Engineer: The target, a bacterial multidrug transporter, presents a helical surface where leucines lie among arginines. How does a binder cover the greasy side chains without burying charges unpaired? We begin with an 85-residue minibinder.

Target: MISERDWKLFRKRLPEWQERHMQALLDEYVAIIAGDGNPSTKFWKLEGRLKKDVRHVGVQAEMSRSRMDLNLLCLLREKAITTSDLDGFSDELKTYLADLQK

Starting binder: STKETGLRNVKEVRRLVKKNRKSGGKRASAEVMRALSQLMASLIPKFENFDDVLDAFFDVNDDPDAKPSDVEAVLDMLEKLLNAQ

Predicted structure:
């Protein structure tokens, strides 16, 4: 299932995707801080988001070949990547991921 | 429904775990782990409250000494999640 070519591409892309995802999350946190509402409401909303988001594959740095397909599914679910980010991966992998999302 | 299909698949993986034990396996077989992985992959896009189950699954999947009982623990968590839907 996991080709050497797909694995090599994943290893190259994952750090880039994680930096992009963490920047997007930081932008959302700034919006929480700067938004309307009581300081206490914003404080606990931020804490709740951090607690949830730290578990994202897009935040956790893991280079696992055996988990590559599951990590890709998690990245898609977290919106850390879109299907266009899969350009260059094999058609077999892209079809497999698309079928699971139906 | 996704819930009904998920529960049916949990049942199927439980059956494979029993088969693993009957053949004397002290570790989760490749067949069991493959079935559990496929079940997880089918559910990841469908549910929001999946993080705890994912953590538990990855712990088992990455453990070369994982036991059939470790797989059953993940299946128990999945069943609870599915029934809560």

Analyst: Every structure and binding outcome here comes from computation, not measurement.

Engineer: How does the binder variant A41K/D51E/F57I compare with the start?

Analyst: It is predicted to bind far more weakly, with no reliable placement. Binder A41, in helix 2, grazes target L70, L73, Y96 and L100, a hydrophobic setting that may reject lysine. In helix 3, F57 rests on target L70, while D51 makes little contact. The changes can't be separated.

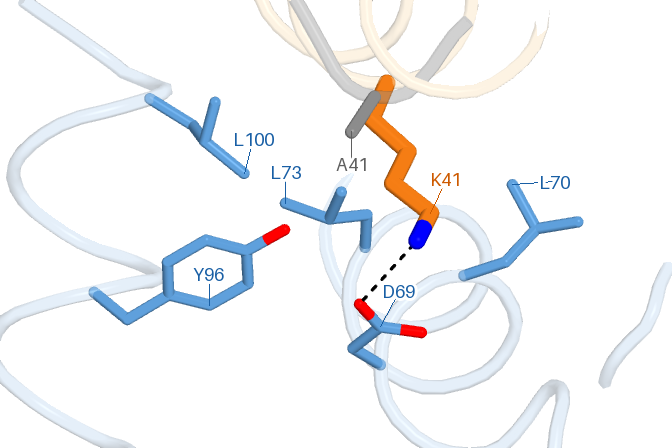
A41K near target L70, L73 and Y96, with the old side chain gray, the new one orange and target residues blue. These views use one predicted model apiece and draw its polar contacts as dashes; the discussion ignores those that don't recur across predictions.

Engineer: P45D: keep or toss?

Analyst: Toss; predicted binding worsens greatly, and the pose is uncertain. This loop proline lies against target Q101. Aspartate may loosen the loop or bring charge too near the target's leucines.

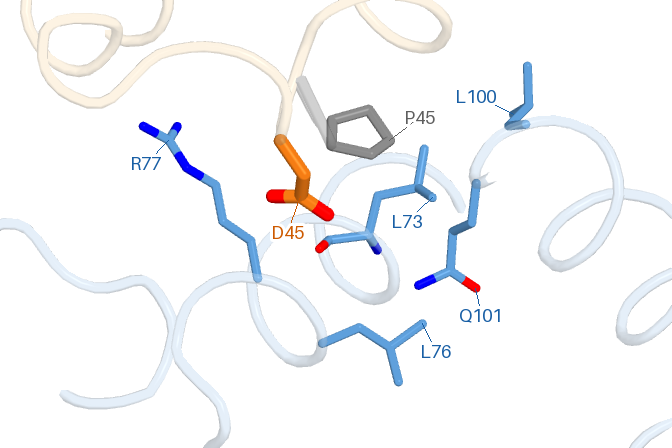
P45D overlaid on the earlier pose, near target L73, L76 and Q101.

Engineer: Does binding rise after S42F/I44E/F47W?

Analyst: No, it is predicted to fall steeply, without a dependable pose. Binder I44, in helix 2, covers target L73, C74 and R77, so burying glutamate there is a plausible cost. The bulkier residues at 42 and 47 may contribute.

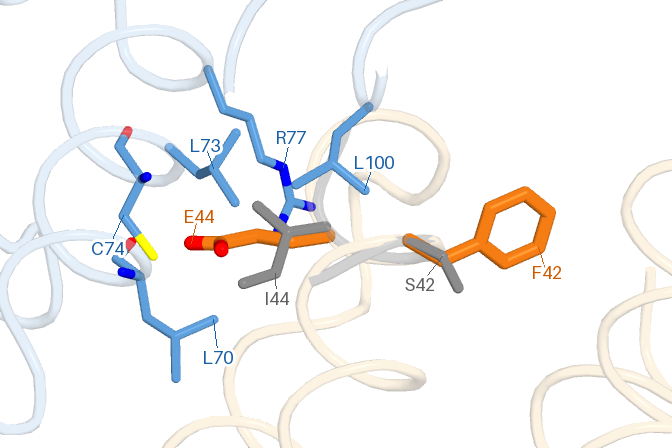
I44E and S42F overlaid on the earlier pose, near target L73, C74, R77 and L100.

Engineer: What's the verdict on D62K?

Analyst: Neutral; modelled binding is about the same, so D62 stays. Helix 3 loses its salt bridge to target R67, but binder N61 gains a hydrogen bond to that arginine, perhaps compensating.

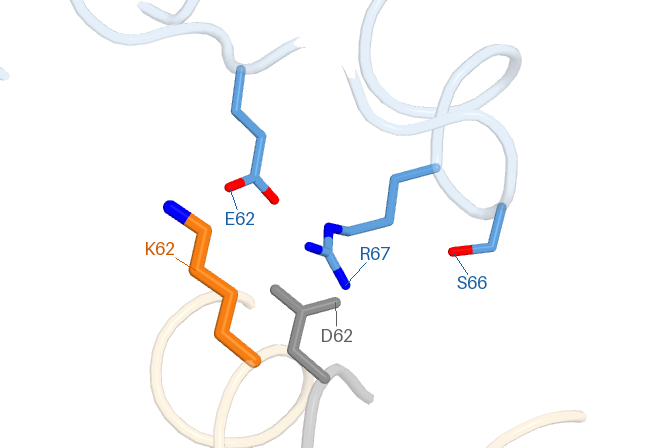
D62K beside target E62, S66 and R67.

Engineer: How does E48L/F58Y compare with the running best?

Analyst: Its predicted binding is weaker, its placement unclear. Binder E48 bonds to target R77 through its backbone, which leucine could also do. F58, in helix 3, lies against target R67 and L70, where an added hydroxyl might lack a partner.

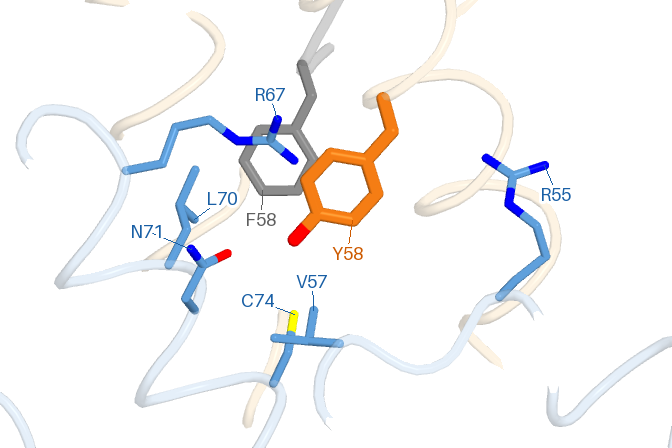
F58Y near target R67, L70 and C74.

Engineer: Keep or toss F47V?

Analyst: Keep; predicted binding improves greatly, making this the running best. The loop residue retains its backbone hydrogen bond to target R77, while binder E48 loses its own. These contacts don't explain the gain.

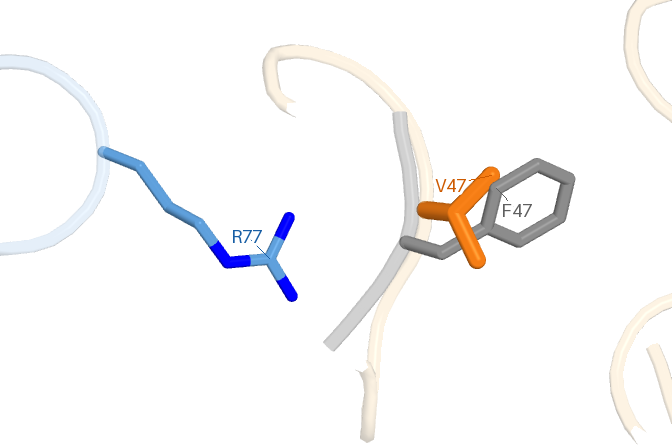
F47V beside target R77.

Engineer: Does P45S/E48Q/F57V raise binding?

Analyst: No, computed binding drops sharply, and the pose shifts. Serine keeps proline's contact with target Q101 but not L100, V57 no longer holds target L70, and Q48 has no lasting partner. Binder V47 also loses its bond to target R77. Reduced hydrophobic coverage may be responsible.

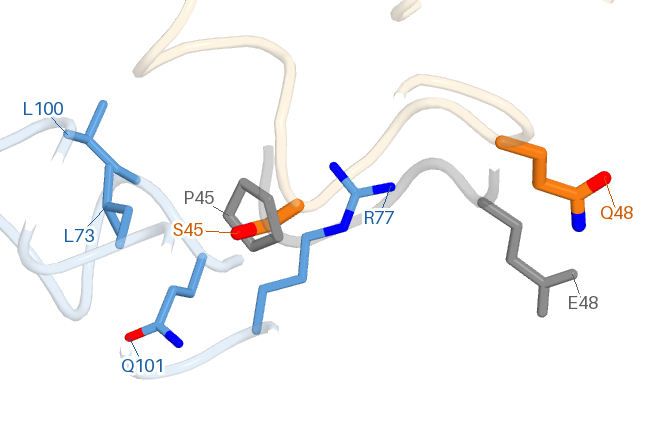
P45S and E48Q near target R77, L100 and Q101.

Engineer: Your verdict on A41W/S42L/I44W?

Analyst: Unfavorable, with much weaker predicted binding and no trustworthy pose. All three enlarge helix 2 side chains. With binder I44 already against target L73, C74 and R77, crowding is a reasonable guess.

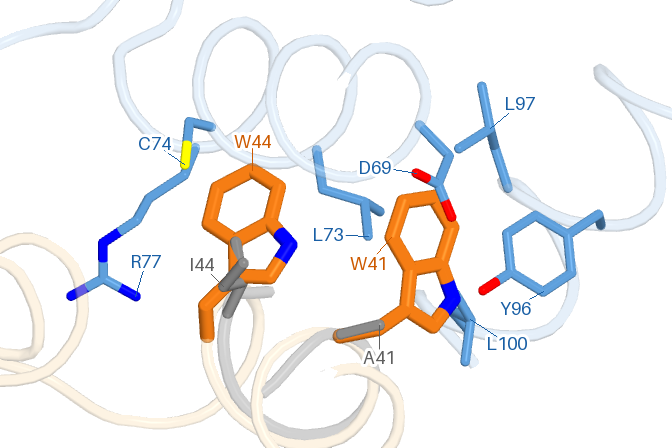
I44W and A41W overlaid on the earlier pose, near target L73, R77 and Y96.

Engineer: How does S42Y/L54A/D62Q compare?

Analyst: It is expected to bind far more weakly, and can't be placed reliably. Alanine shortens the helix 3 side chain touching target C74, glutamine removes the charge paired with target R67, and tyrosine adds bulk near target L100. Any could matter.

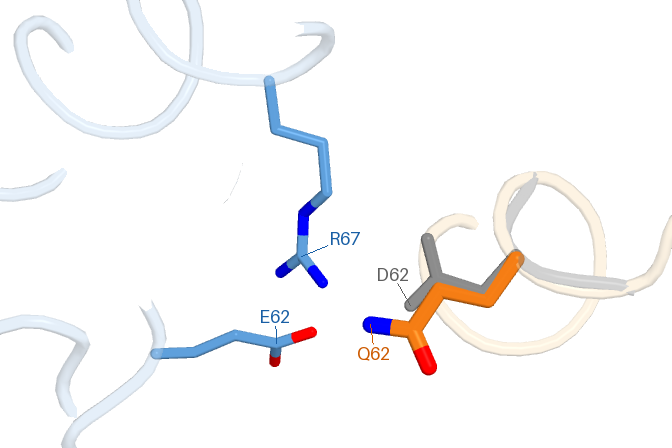
D62Q overlaid on the earlier pose, beside target E62 and R67.

Engineer: I44V: keep or toss?

Analyst: Toss; modelled binding is far worse. Valine still reaches target L73 and R77 but loses C74, and helix 3's polar contacts rearrange. Only one methyl group is gone, which suggests a closely fitted site.

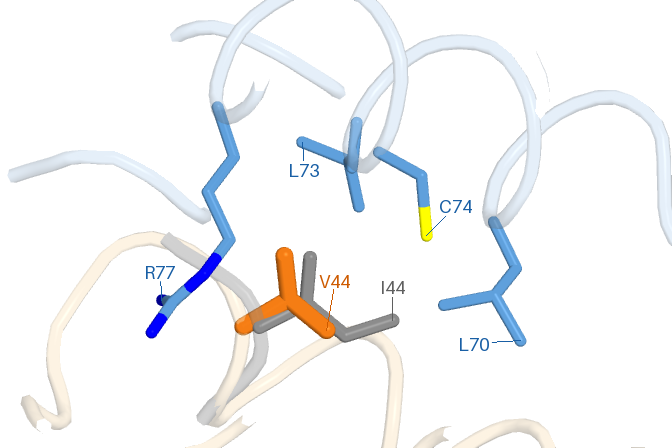
I44V among target L70, L73, C74 and R77.

Engineer: Does binding rise with I44V/D55E?

Analyst: No, it falls in the prediction, though less than with I44V alone. Valine now touches target L70, L73 and C74, and E55 preserves helix 3's salt bridge to target R55. The longer acid may let valine settle better.

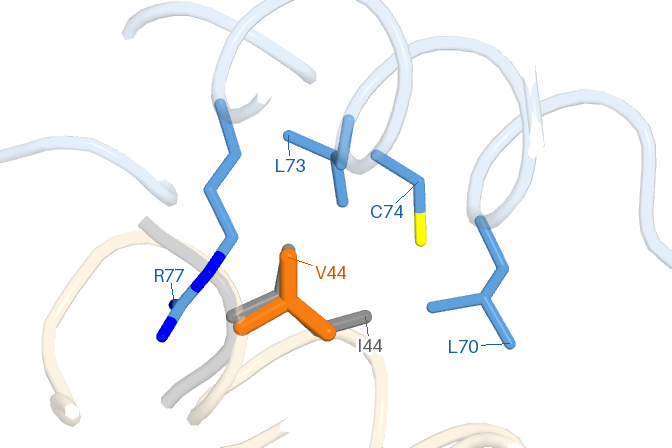
I44V near target L70, L73, C74 and R77.

Engineer: What's the verdict on P45L/F50L/D59A?

Analyst: Favorable; predicted binding improves, and all three carry forward. Where proline touches target L100 and Q101, leucine spans L73, L76, R77 and Q101. Binder position 50 still meets target R77, 59 has no stable contact, and L54 leaves target C74. The wider nonpolar coverage probably helps, though it isn't isolated.

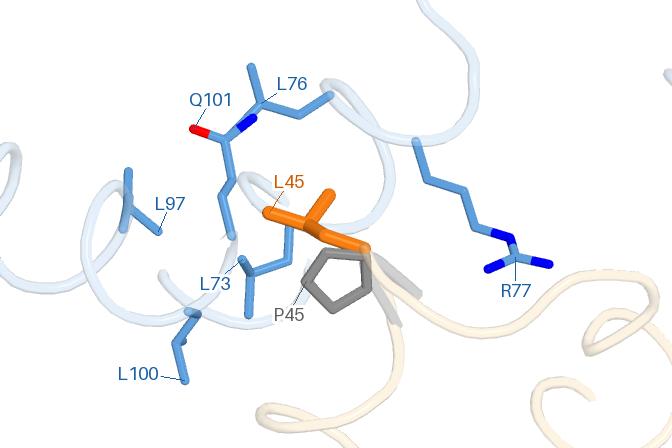
P45L among target L73, L76, R77 and Q101.

Engineer: How does S37R/D51Q compare with that running best?

Analyst: It is predicted to bind more tightly and takes its place. In helix 2, serine only brushes target L70; arginine lies along it, pairs with target D69 and hydrogen-bonds to the backbone of target S66. Position 51 trades a backbone bond to target R55 for packing, and binder L54 regains target C74. Arginine's reach and charge plausibly help, but either change could contribute.

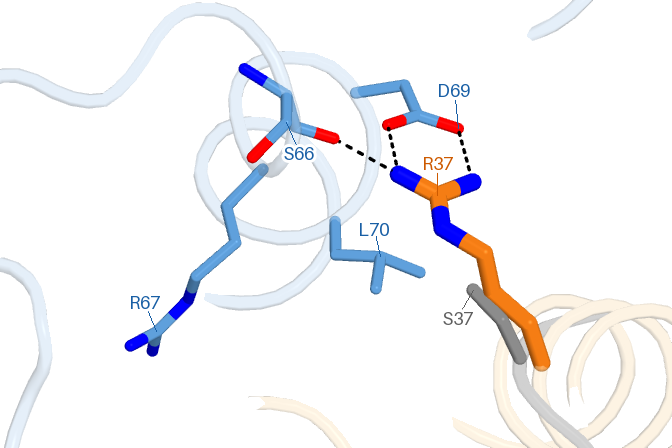
S37R near target S66, D69 and L70.

Engineer: Keep or toss F58W?

Analyst: Either; computed binding hardly moves, so F58 remains. Tryptophan holds target R67 and L70 but loses C74, as does binder L54, while binder I44 gains target L70. These shifts may cancel.

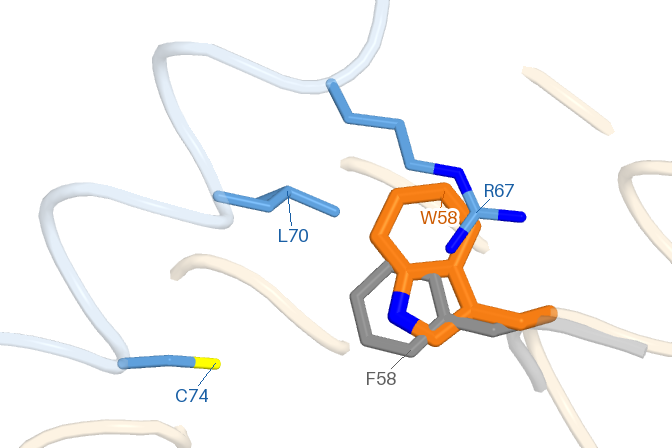
F58W beside target R67, L70 and C74.

Engineer: Does binding rise after L45K/D55P/D62A?

Analyst: No, it is predicted to fall greatly, in a different pose. Lysine leaves leucine's patch for target D69, Y96 and M1, and positions 55 and 62 lose their salt bridges to target R55 and R67. Proline may also distort helix 3.

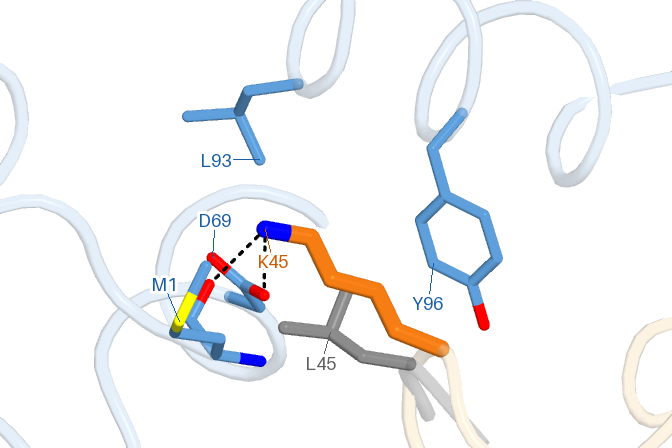
L45K near target M1, D69 and Y96, with the old binder laid onto the new pose.

Engineer: And the verdict on K46G/D55A/F58M?

Analyst: Unfavorable, with weaker predicted binding. Glycine drops the loop's hydrogen bond to the backbone of target K102, alanine drops the salt bridge to target R55, and methionine keeps target R67 and L70 but misses C74. The losses may add up.

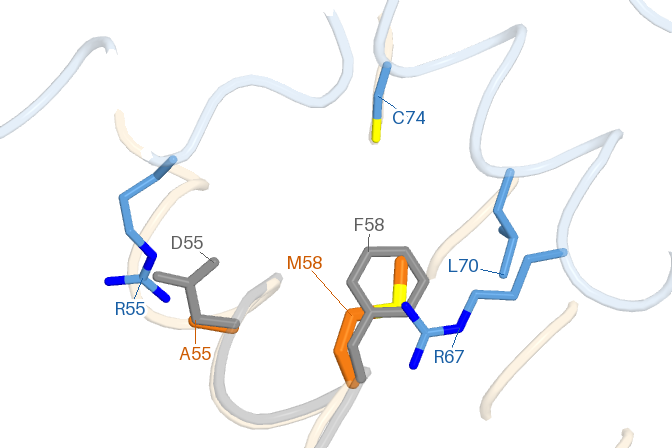
F58M and D55A near target R55, R67, L70 and C74.

Engineer: How does R37M/S42I/L45W compare?

Analyst: Modelled binding is far weaker. Methionine lies against target S66, R67 and L70 but lacks arginine's polar bonds. Tryptophan covers the same residues as leucine, adding a bond to target L73's backbone, and position 42 stays marginal. Losing the pairing with target D69 is one possible cause.

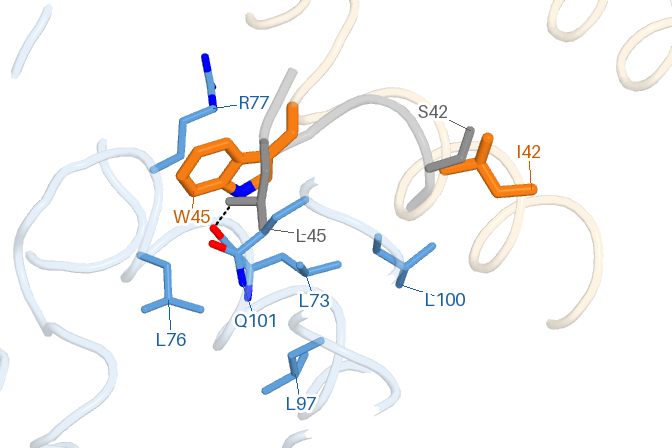
L45W and S42I near target L73, L76, R77 and L100.

Engineer: S42W/L45K: keep or toss?

Analyst: Toss; expected binding worsens greatly. Lysine exchanges leucine's broad packing for a hydrogen bond to target Q101, while tryptophan reaches target K102. Neither seems to make up for the lost cover on target L73 and L76.

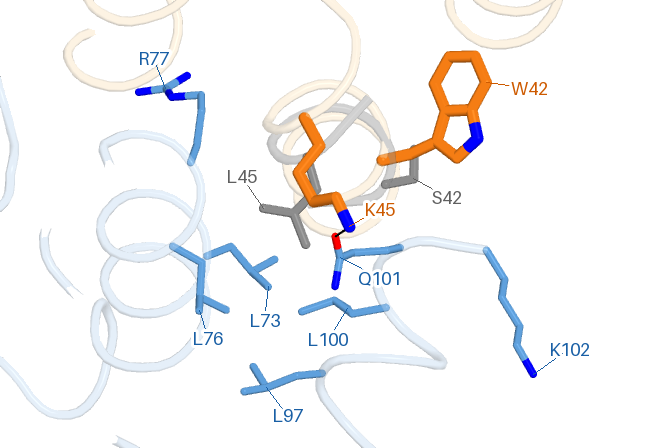
L45K and S42W near target L73, L76, Q101 and K102.

Engineer: Does I44V/L45A/F57R raise binding?

Analyst: No, predicted binding falls steeply, leaving no credible pose. Two nonpolar side chains facing target L73 shrink, and a charge replaces the ring on target L70. I44V is costly alone in an earlier step, so the others' share is unclear.

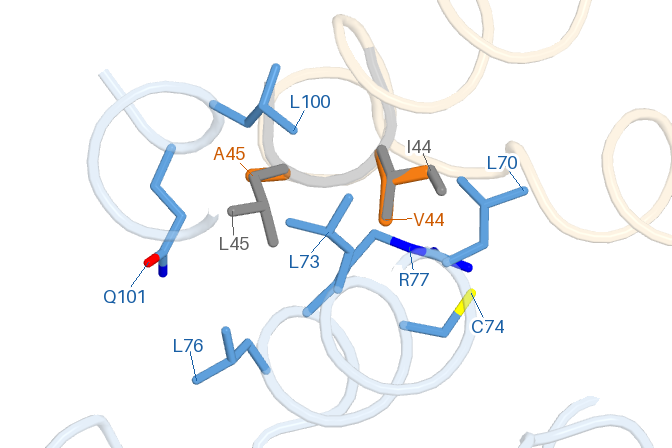
I44V and L45A near target L73, C74, L76 and R77.

Engineer: Which design is best overall?

Analyst: The one carrying F47V, P45L/F50L/D59A and S37R/D51Q. It is predicted to bind far better than the start, with a confidently modelled interface.

Final binder: STKETGLRNVKEVRRLVKKNRKSGGKRASAEVMRALRQLMASLILKVENLQDVLDAFFAVNDDPDAKPSDVEAVLDMLEKLLNAQ

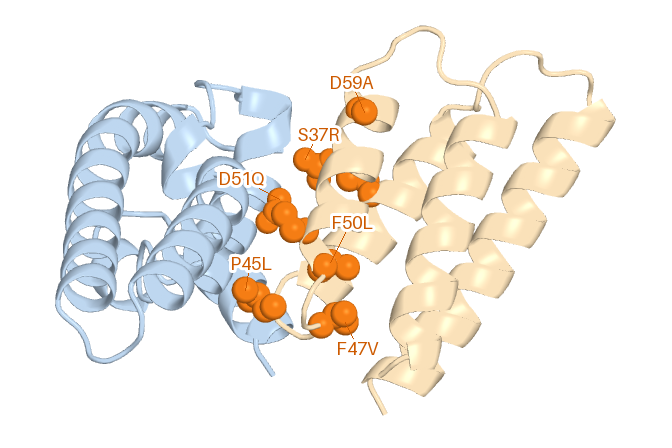
The final complex, with the target pale blue, the binder pale orange and side chains that differ from the start as orange spheres.

Engineer: What does this target want from a binder?

Analyst: The predictions favor a fitted nonpolar center: isoleucine at 44 and leucine at 45 over target L73, C74, L76 and R77, with binder L54, F57 and F58 covering target C74 and L70. Position 58 also accepts tryptophan, and loop position 47 prefers valine to phenylalanine for reasons the contacts don't show.

Around that center, the favored design pairs charges: binder R37 with target D69, binder D52 and D55 with target R55, and binder D62 with target R67, though that last pair appears dispensable. The predictions argue against shortening 44 or putting aspartate at 45. Less certainly, because the changes come in groups, they also discourage charge at 41, 44 or 57, lysine at 45, and extra bulk at 41, 42 or 44.